Sequence changes in a minibinder against a Hymenobacter STAS/SEC14 domain-containing protein

The target is a STAS/SEC14 domain-containing protein from Hymenobacter.

Target sequence: MELQLLHETPNLAVFFDPANQWLFVDWRGDLTLALVQDNCVAVAQYLMDARYARILNSNVGVTSMAPNVPAWLAREFLPYLRLVDVQQVAWVHSPNLRVKCYTDTVLHGSDAPSVHVFDDLESAVTWLRTTYRLPVFSVGAMAA

Starting binder sequence: DELARLFRAYWSATDPEERKEAREKLIAHARRMRAEIDPDRLTESTYRLYEFLTKLIRYLEGR

All structures and binding effects described here are computed predictions, not measurements.

Trial 1. The starting binder receives alanine 4 to lysine, arginine 19 to glutamine, leucine 56 to alanine and arginine 63 to lysine. Ala4 touches target Gln45, Leu56 grazes target Leu83, and both arginines pair with target Glu76, although Arg63 also lies near target Arg75. As a result of these changes, much predicted affinity is lost. No reliable complex emerges, so the cause is unresolved, and the starting sequence remains the working design.

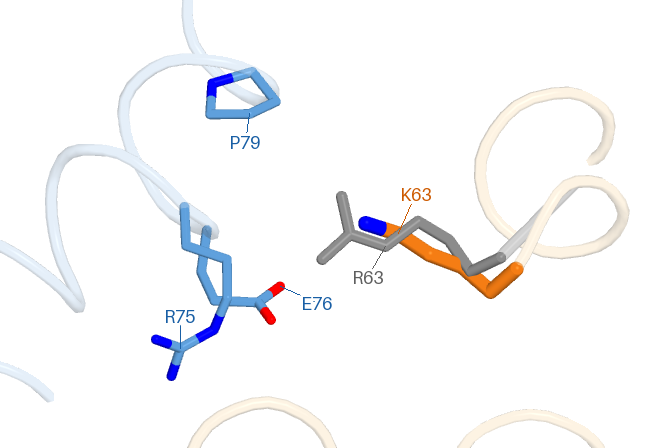
Arginine 63 to lysine, overlaid on the earlier pose, with the old side chain gray, the new one orange, and target Arg75, Glu76 and Pro79 blue. Only one of the repeated predictions is pictured each time, with dashes for its possible hydrogen bonds; only those that persist from model to model count as bonds in the text.

Trial 2. The changes are tryptophan 11 to arginine, tyrosine 59 to phenylalanine and arginine 63 to glutamine. Trp11, in helix 1, lies against target Cys40, Val41, Ala44, Trp72, Phe77 and Tyr80. Tyr59 touches target Pro79 and Leu83, and Arg63 pairs with target Glu76. The mutant looks like a large step backward in prediction and cannot be placed reliably. A charge probably suits the largely nonpolar pocket around Trp11 poorly.

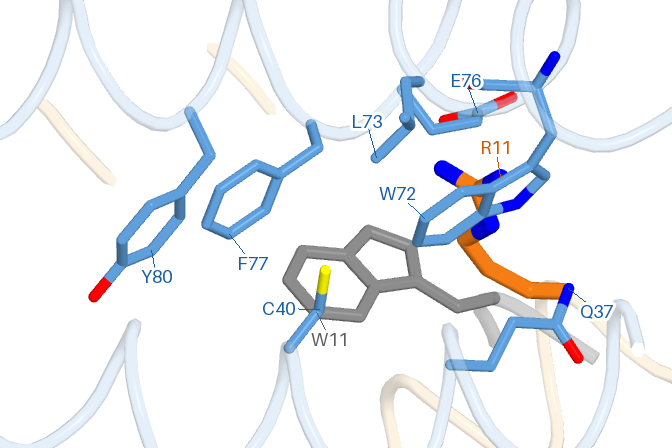
Tryptophan 11 to arginine, overlaid on the earlier pose beside target Trp72, Phe77 and Tyr80.

Trial 3. Arginine 8 to glutamine accompanies glutamate 44 to aspartate. Arg8, in helix 1, forms a salt bridge with target Asp38 and touches target Val41, while Glu44 has no stable target partner. Relative to the working design, predicted affinity decreases sharply. No dependable binding mode results. Glutamine cannot keep the salt bridge, a plausible cause, although neither change is tested alone.

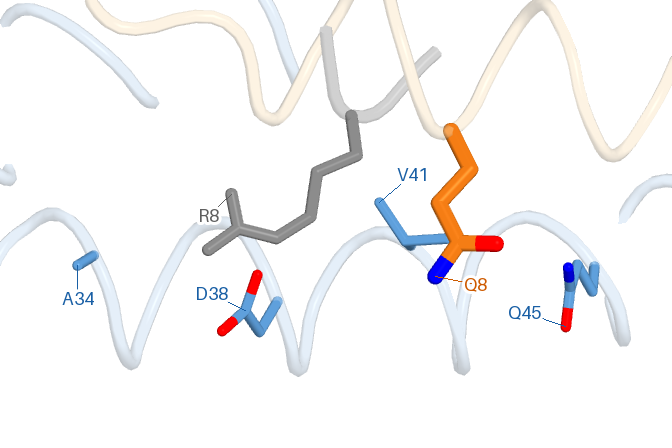
Arginine 8 to glutamine, with target Ala34, Asp38, Val41 and Gln45.

Trial 4. Helix 3 receives glutamate 44 to serine, serine 45 to arginine and arginine 48 to histidine. Of the old residues, only Arg48 steadily engages the target, through a backbone hydrogen bond with its Arg51. As a result of these changes, predicted affinity is gained. Ser44 stays free, Arg45 forms a salt bridge with target Asp49, and His48 hydrogen-bonds to the target's Leu47 backbone while resting against its Ala50, Arg51 and Val84. Better charge matching and a compact polar ring may both contribute. All three changes enter the working design.

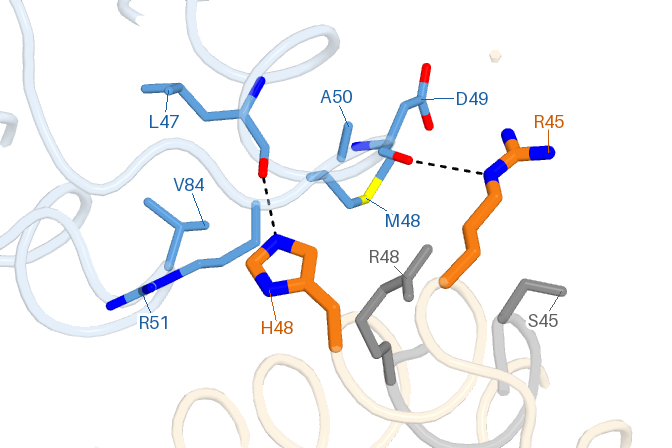
Arginine 48 to histidine and serine 45 to arginine, with target Leu47, Asp49, Ala50, Arg51 and Val84.

Trial 5. The changes are alanine 4 to arginine, tryptophan 11 to leucine and tyrosine 59 to glutamate. Ala4 meets target Gln45, Trp11 occupies the aromatic pocket, and Tyr59 covers target Pro79 and Leu83. In prediction, this mutant looks like a major setback, with no well-defined complex. Leucine may underfill the pocket, and glutamate would bring charge to a nonpolar patch.

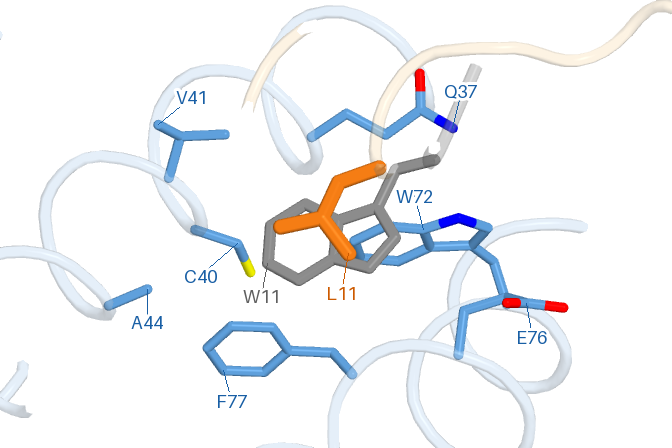
Tryptophan 11 to leucine, with target Cys40, Val41, Trp72 and Phe77.

Trial 6. Alanine 4 to leucine is combined with phenylalanine 52 to tyrosine and leucine 56 to alanine. Ala4 touches target Gln45; in helix 3, Phe52 sits among target Met48, Tyr80, Leu83 and Val84, and Leu56 touches target Leu83. Against the working design, computed affinity decreases. Leu4 adds contact with target Ala44 and Tyr52 hydrogen-bonds to target Tyr80, but binder Leu3 and Leu49 leave target Met48, and Tyr52 and Lys55 leave target Leu83. The lost packing may outweigh the gains.

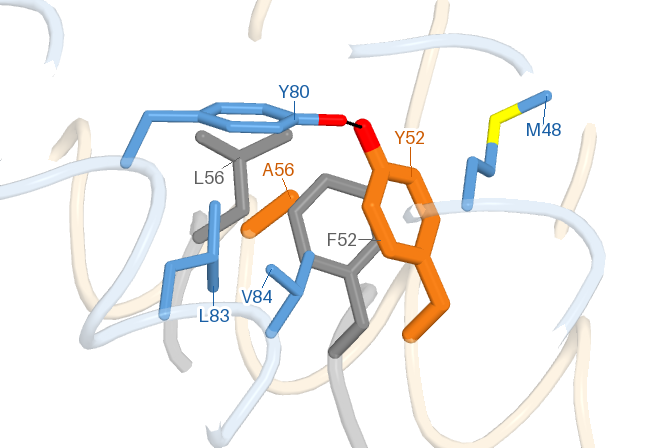
Phenylalanine 52 to tyrosine and leucine 56 to alanine, with target Met48, Tyr80, Leu83 and Val84.

Trial 7. The binder receives tryptophan 11 to tyrosine, histidine 48 to tyrosine and lysine 55 to arginine. Trp11 fills its pocket, His48 bonds to the target's Leu47 backbone, and Lys55 lies on target Leu83. With these changes, much of the expected affinity is lost, and the binder's placement becomes uncertain. An aromatic ring alone may not reproduce the shape and hydrogen bonding of Trp11 or His48.

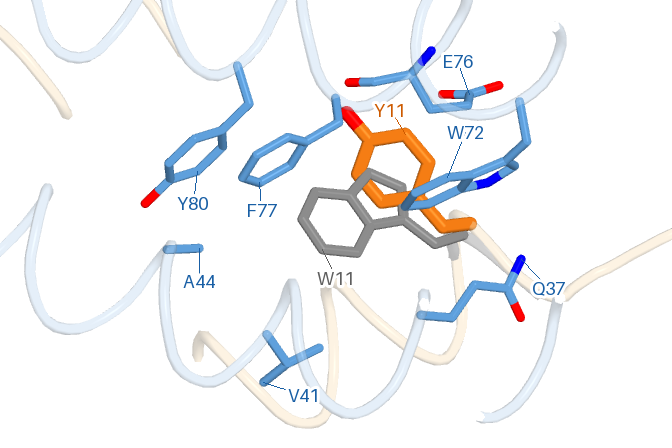
Tryptophan 11 to tyrosine, overlaid on the earlier pose beside target Gln37, Trp72, Phe77 and Tyr80.

Trial 8. Tyrosine 10 to lysine accompanies tryptophan 11 to glutamate. Tyr10 only brushes target Glu76, which also borders the pocket holding Trp11. The mutant looks like a large step backward, with no reliable predicted complex. Glutamate probably fits badly because it removes the broad ring and puts negative charge among nonpolar groups and near another acid.

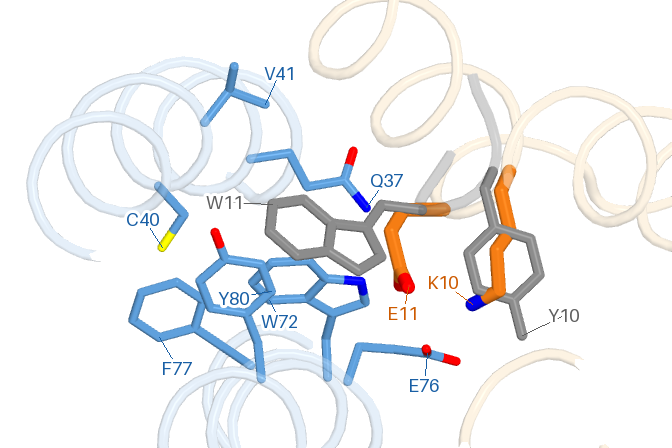
Tryptophan 11 to glutamate and tyrosine 10 to lysine, overlaid on the earlier pose beside target Trp72, Glu76 and Phe77.

Trial 9. The changes are alanine 4 to glycine, arginine 8 to histidine, lysine 55 to serine and leucine 56 to phenylalanine. Ala4 touches target Gln45, Arg8 engages target Ala34, Gln37, Asp38 and Val41, and the other two touch target Leu83. Modelled affinity decreases relative to the working design. His8 hydrogen-bonds to target Asp38 without a salt bridge, Gly4 and Ser55 scarcely reach the target, and Phe56 adds contact with target Tyr80. Shorter side chains and weaker charge pairing may explain the decline.

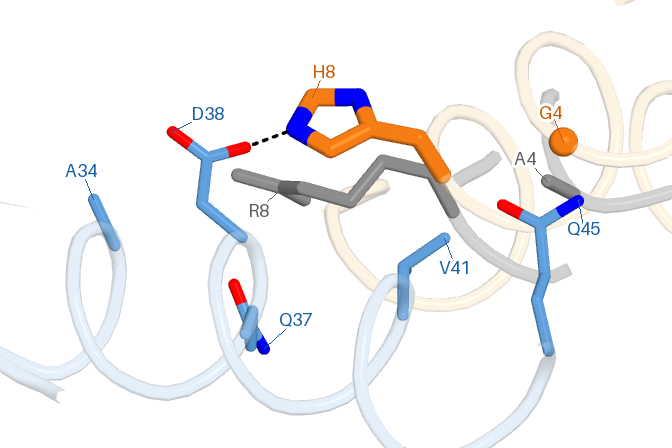
Arginine 8 to histidine and alanine 4 to glycine, with target Gln37, Asp38, Val41 and Gln45.

Trial 10. This trial combines tryptophan 11 to arginine, arginine 45 to serine, lysine 55 to leucine and tyrosine 59 to phenylalanine. Trp11 occupies the pocket, Arg45 pairs with target Asp49, and Lys55 and Tyr59 share target Leu83. As a result, predicted affinity is lost by a wide margin, and no credible arrangement emerges. Charge in the pocket is again suspect, perhaps compounded by removal of the salt bridge.

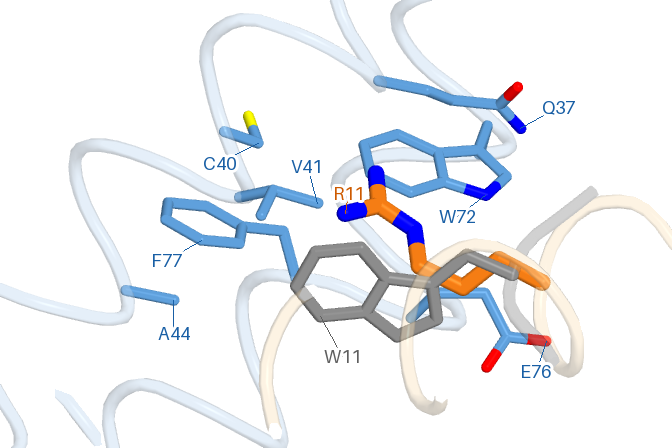
Tryptophan 11 to arginine, overlaid on the earlier pose beside target Cys40, Val41, Trp72 and Phe77.

Trial 11. The changes are tyrosine 10 to tryptophan, histidine 48 to phenylalanine and tyrosine 59 to phenylalanine. Tyr10 grazes target Glu76, His48 bonds to the target's Leu47 backbone, and Tyr59 covers target Pro79 and Leu83. The mutant looks much poorer in prediction and has no dependable placement. Phenylalanine cannot supply the histidine's side-chain hydrogen bond, but either other change could also be responsible.

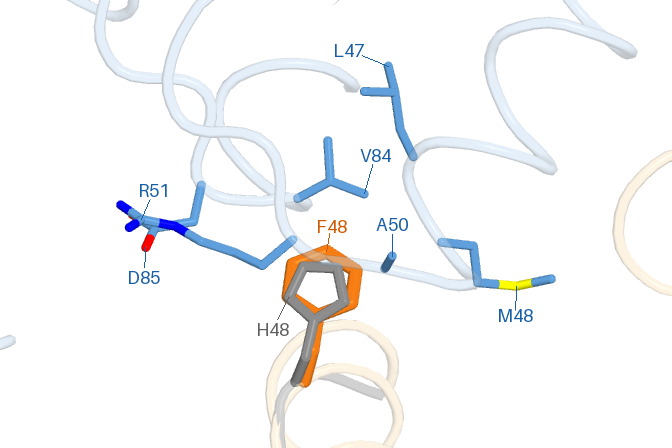
Histidine 48 to phenylalanine, overlaid on the earlier pose beside target Leu47, Ala50, Arg51 and Val84.

Trial 12. Tyrosine 47 to glutamate accompanies phenylalanine 52 to tyrosine. Binder Tyr47 has no lasting target contact, while Phe52 meets target Met48, Tyr80, Leu83 and Val84. With the working design as reference, predicted affinity increases. Tyr52 exchanges target Leu83 for target Leu47 and hydrogen-bonds to target Tyr80, while binder Phe7 gains target Val41 and Ala44. Glu47 stays off the interface. The same hydrogen bond appears in trial 6, so the benefit may depend on surrounding packing or an indirect effect of Glu47. Both changes are carried forward.

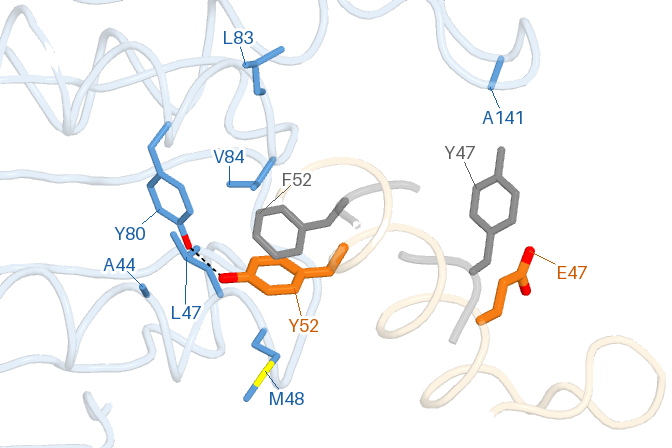
Phenylalanine 52 to tyrosine and tyrosine 47 to glutamate, with target Leu47, Met48, Tyr80 and Val84.

Trial 13. The binder receives tyrosine 52 to phenylalanine, lysine 55 to arginine and leucine 56 to phenylalanine. Tyr52 and Leu56 contact target Tyr80, and Lys55 pairs with target Asp85. As a result of these changes, predicted affinity is neither appreciably gained nor lost. Phe52 gives up the hydroxyl bond but regains target Leu83, Arg55 trades the salt bridge for a bond to that leucine's backbone, and Phe56 makes only glancing contact. These exchanges may cancel, and the working design stands.

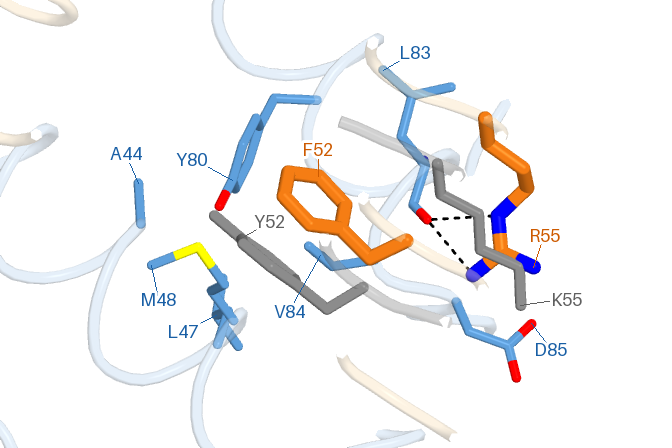
Tyrosine 52 to phenylalanine and lysine 55 to arginine, with target Tyr80, Leu83, Val84 and Asp85.

Trial 14. The changes are alanine 4 to arginine, arginine 8 to glutamate, glutamate 51 to alanine and tyrosine 52 to isoleucine. Their existing target partners include Gln45, Asp38, Arg51 and Tyr80, respectively. The mutant looks like a large predicted step backward. Arg4 hydrogen-bonds to target Gln45, but Glu8 faces the like charge of target Asp38, Ala51 loses the salt bridge to target Arg51, and Ile52 misses target Tyr80. Poorer electrostatics and reduced packing probably combine.

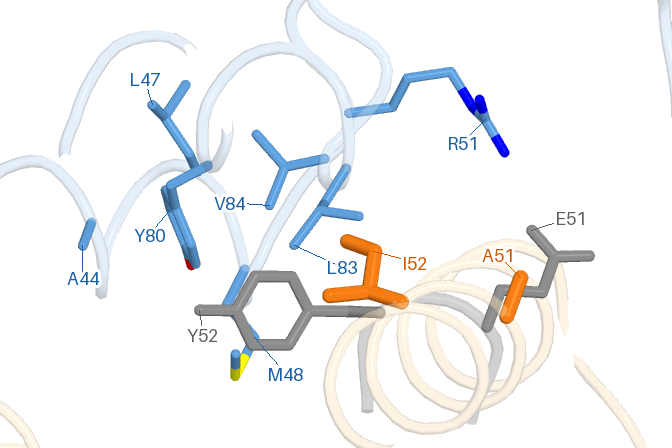
Tyrosine 52 to isoleucine and glutamate 51 to alanine, with target Met48, Arg51, Tyr80 and Val84.

Trial 15. This trial combines leucine 3 to phenylalanine, phenylalanine 7 to leucine, arginine 19 to lysine and tyrosine 52 to phenylalanine. Leu3 touches target Met48, Phe7 touches target Val41, Ala44 and Tyr80, Arg19 in helix 2 now lacks a steady partner, and Tyr52 bonds to target Tyr80. Computed affinity increases over the working design. Phe3 keeps target Met48, Leu7 keeps only target Tyr80, Lys19 pairs with target Glu76, and Phe52 regains target Leu83. Trp11 also engages its pocket more fully, which may help alongside the salt bridge, though no change is isolated. All four are retained.

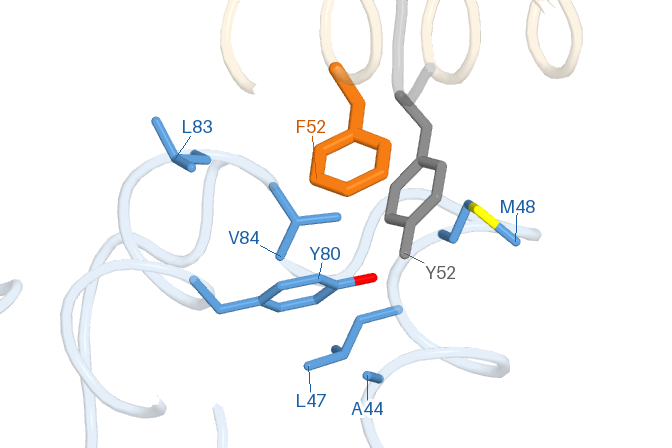
Tyrosine 52 to phenylalanine, with target Met48, Tyr80, Leu83 and Val84.

Trial 16. The changes are arginine 8 to glutamine, glutamate 51 to leucine and phenylalanine 52 to tyrosine. Arg8 and Glu51 pair with target Asp38 and Arg51, respectively, and Phe52 occupies the patch around target Met48. As a result, much predicted affinity is lost. Gln8 retains only target Val41, Leu51 has no stable partner, and Tyr52 again bonds to target Tyr80. Because tyrosine is accommodated in trial 12, the removed salt bridges are the likelier cause.

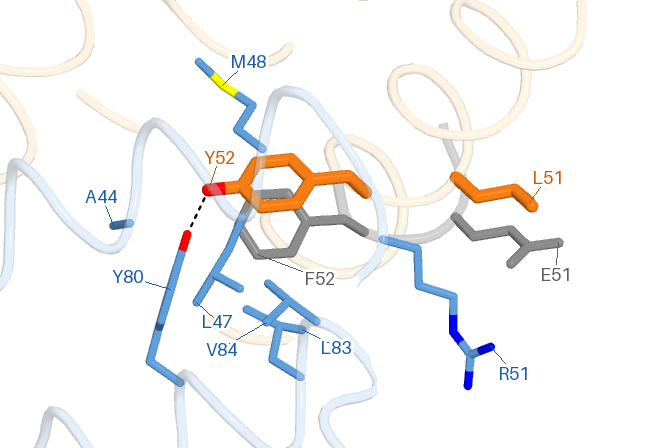
Phenylalanine 52 to tyrosine and glutamate 51 to leucine, with target Met48, Arg51, Tyr80 and Leu83.

Trial 17. The binder receives aspartate 1 to tyrosine, arginine 8 to glutamine and phenylalanine 52 to methionine. The terminal Asp1 hydrogen-bonds to target Gln45, Arg8 pairs with target Asp38, and Phe52 contacts target Met48, Tyr80, Leu83 and Val84. In prediction, the mutant looks like a major setback. Tyr1 hardly reaches target Gln45, Gln8 offers target Asp38 only a hydrogen bond, and Met52 loses target Tyr80 and Leu83. The missing charge and missing ring may both matter.

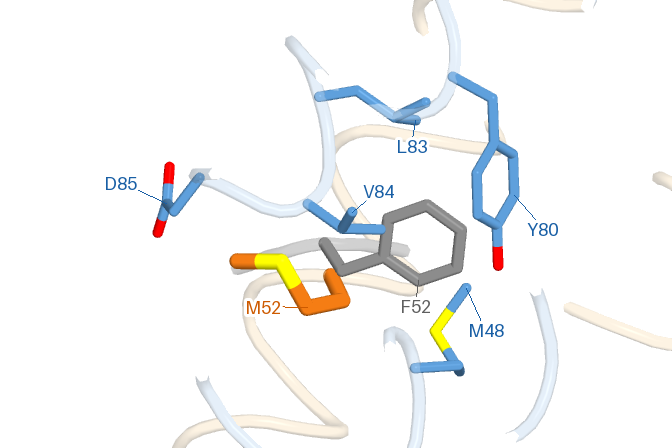
Phenylalanine 52 to methionine, with target Met48, Tyr80, Leu83, Val84 and Asp85.

The best design overall is that of trial 15, predicted to be far better than the start. It differs from the start by Phe3, Leu7, Lys19, Ser44, Arg45, Glu47 and His48.

Final binder sequence: DEFARLLRAYWSATDPEEKKEAREKLIAHARRMRAEIDPDRLTSRTEHLYEFLTKLIRYLEGR

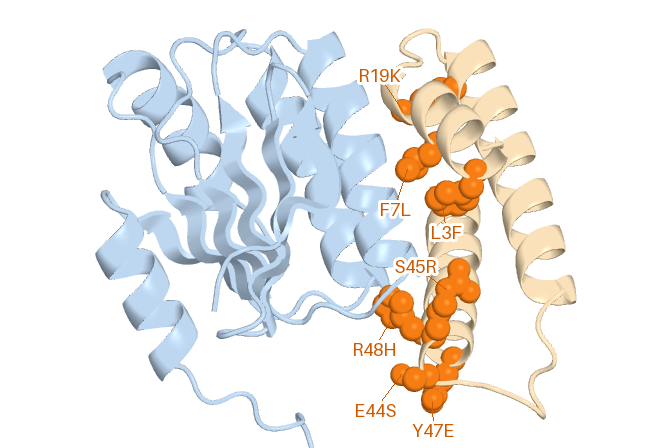
The whole final complex, with the target pale blue, the binder pale orange, and side chains that differ from the start as orange spheres.

For this target, the predictions favor a nonpolar center built on binder Trp11 and an aromatic residue at position 52. Tryptophan fills the pocket lined by target Cys40, Val41, Trp72, Phe77 and Tyr80, and every variant lacking it fares far worse. Phenylalanine at 52, or tyrosine in some backgrounds, spans target Met48, Tyr80 and Val84. Binder Phe3, Leu7, Met33, Leu49 and Tyr59 extend this packing.

Around that center, the predictions favor matched charges: binder Arg8 with target Asp38, Lys19 and Arg63 with target Glu76, Arg45 with target Asp49, and Glu51 with target Arg51. Arg8 has the most support, since every variant replacing it declines. At binder position 48 they favor histidine, which can both pack and hydrogen-bond to the target backbone. They disfavor smaller or charged residues at 11, neutral or acidic ones at 8, larger rings at 48 and nonaromatic side chains at 52. Because every trial combines changes, each of these preferences remains an inference.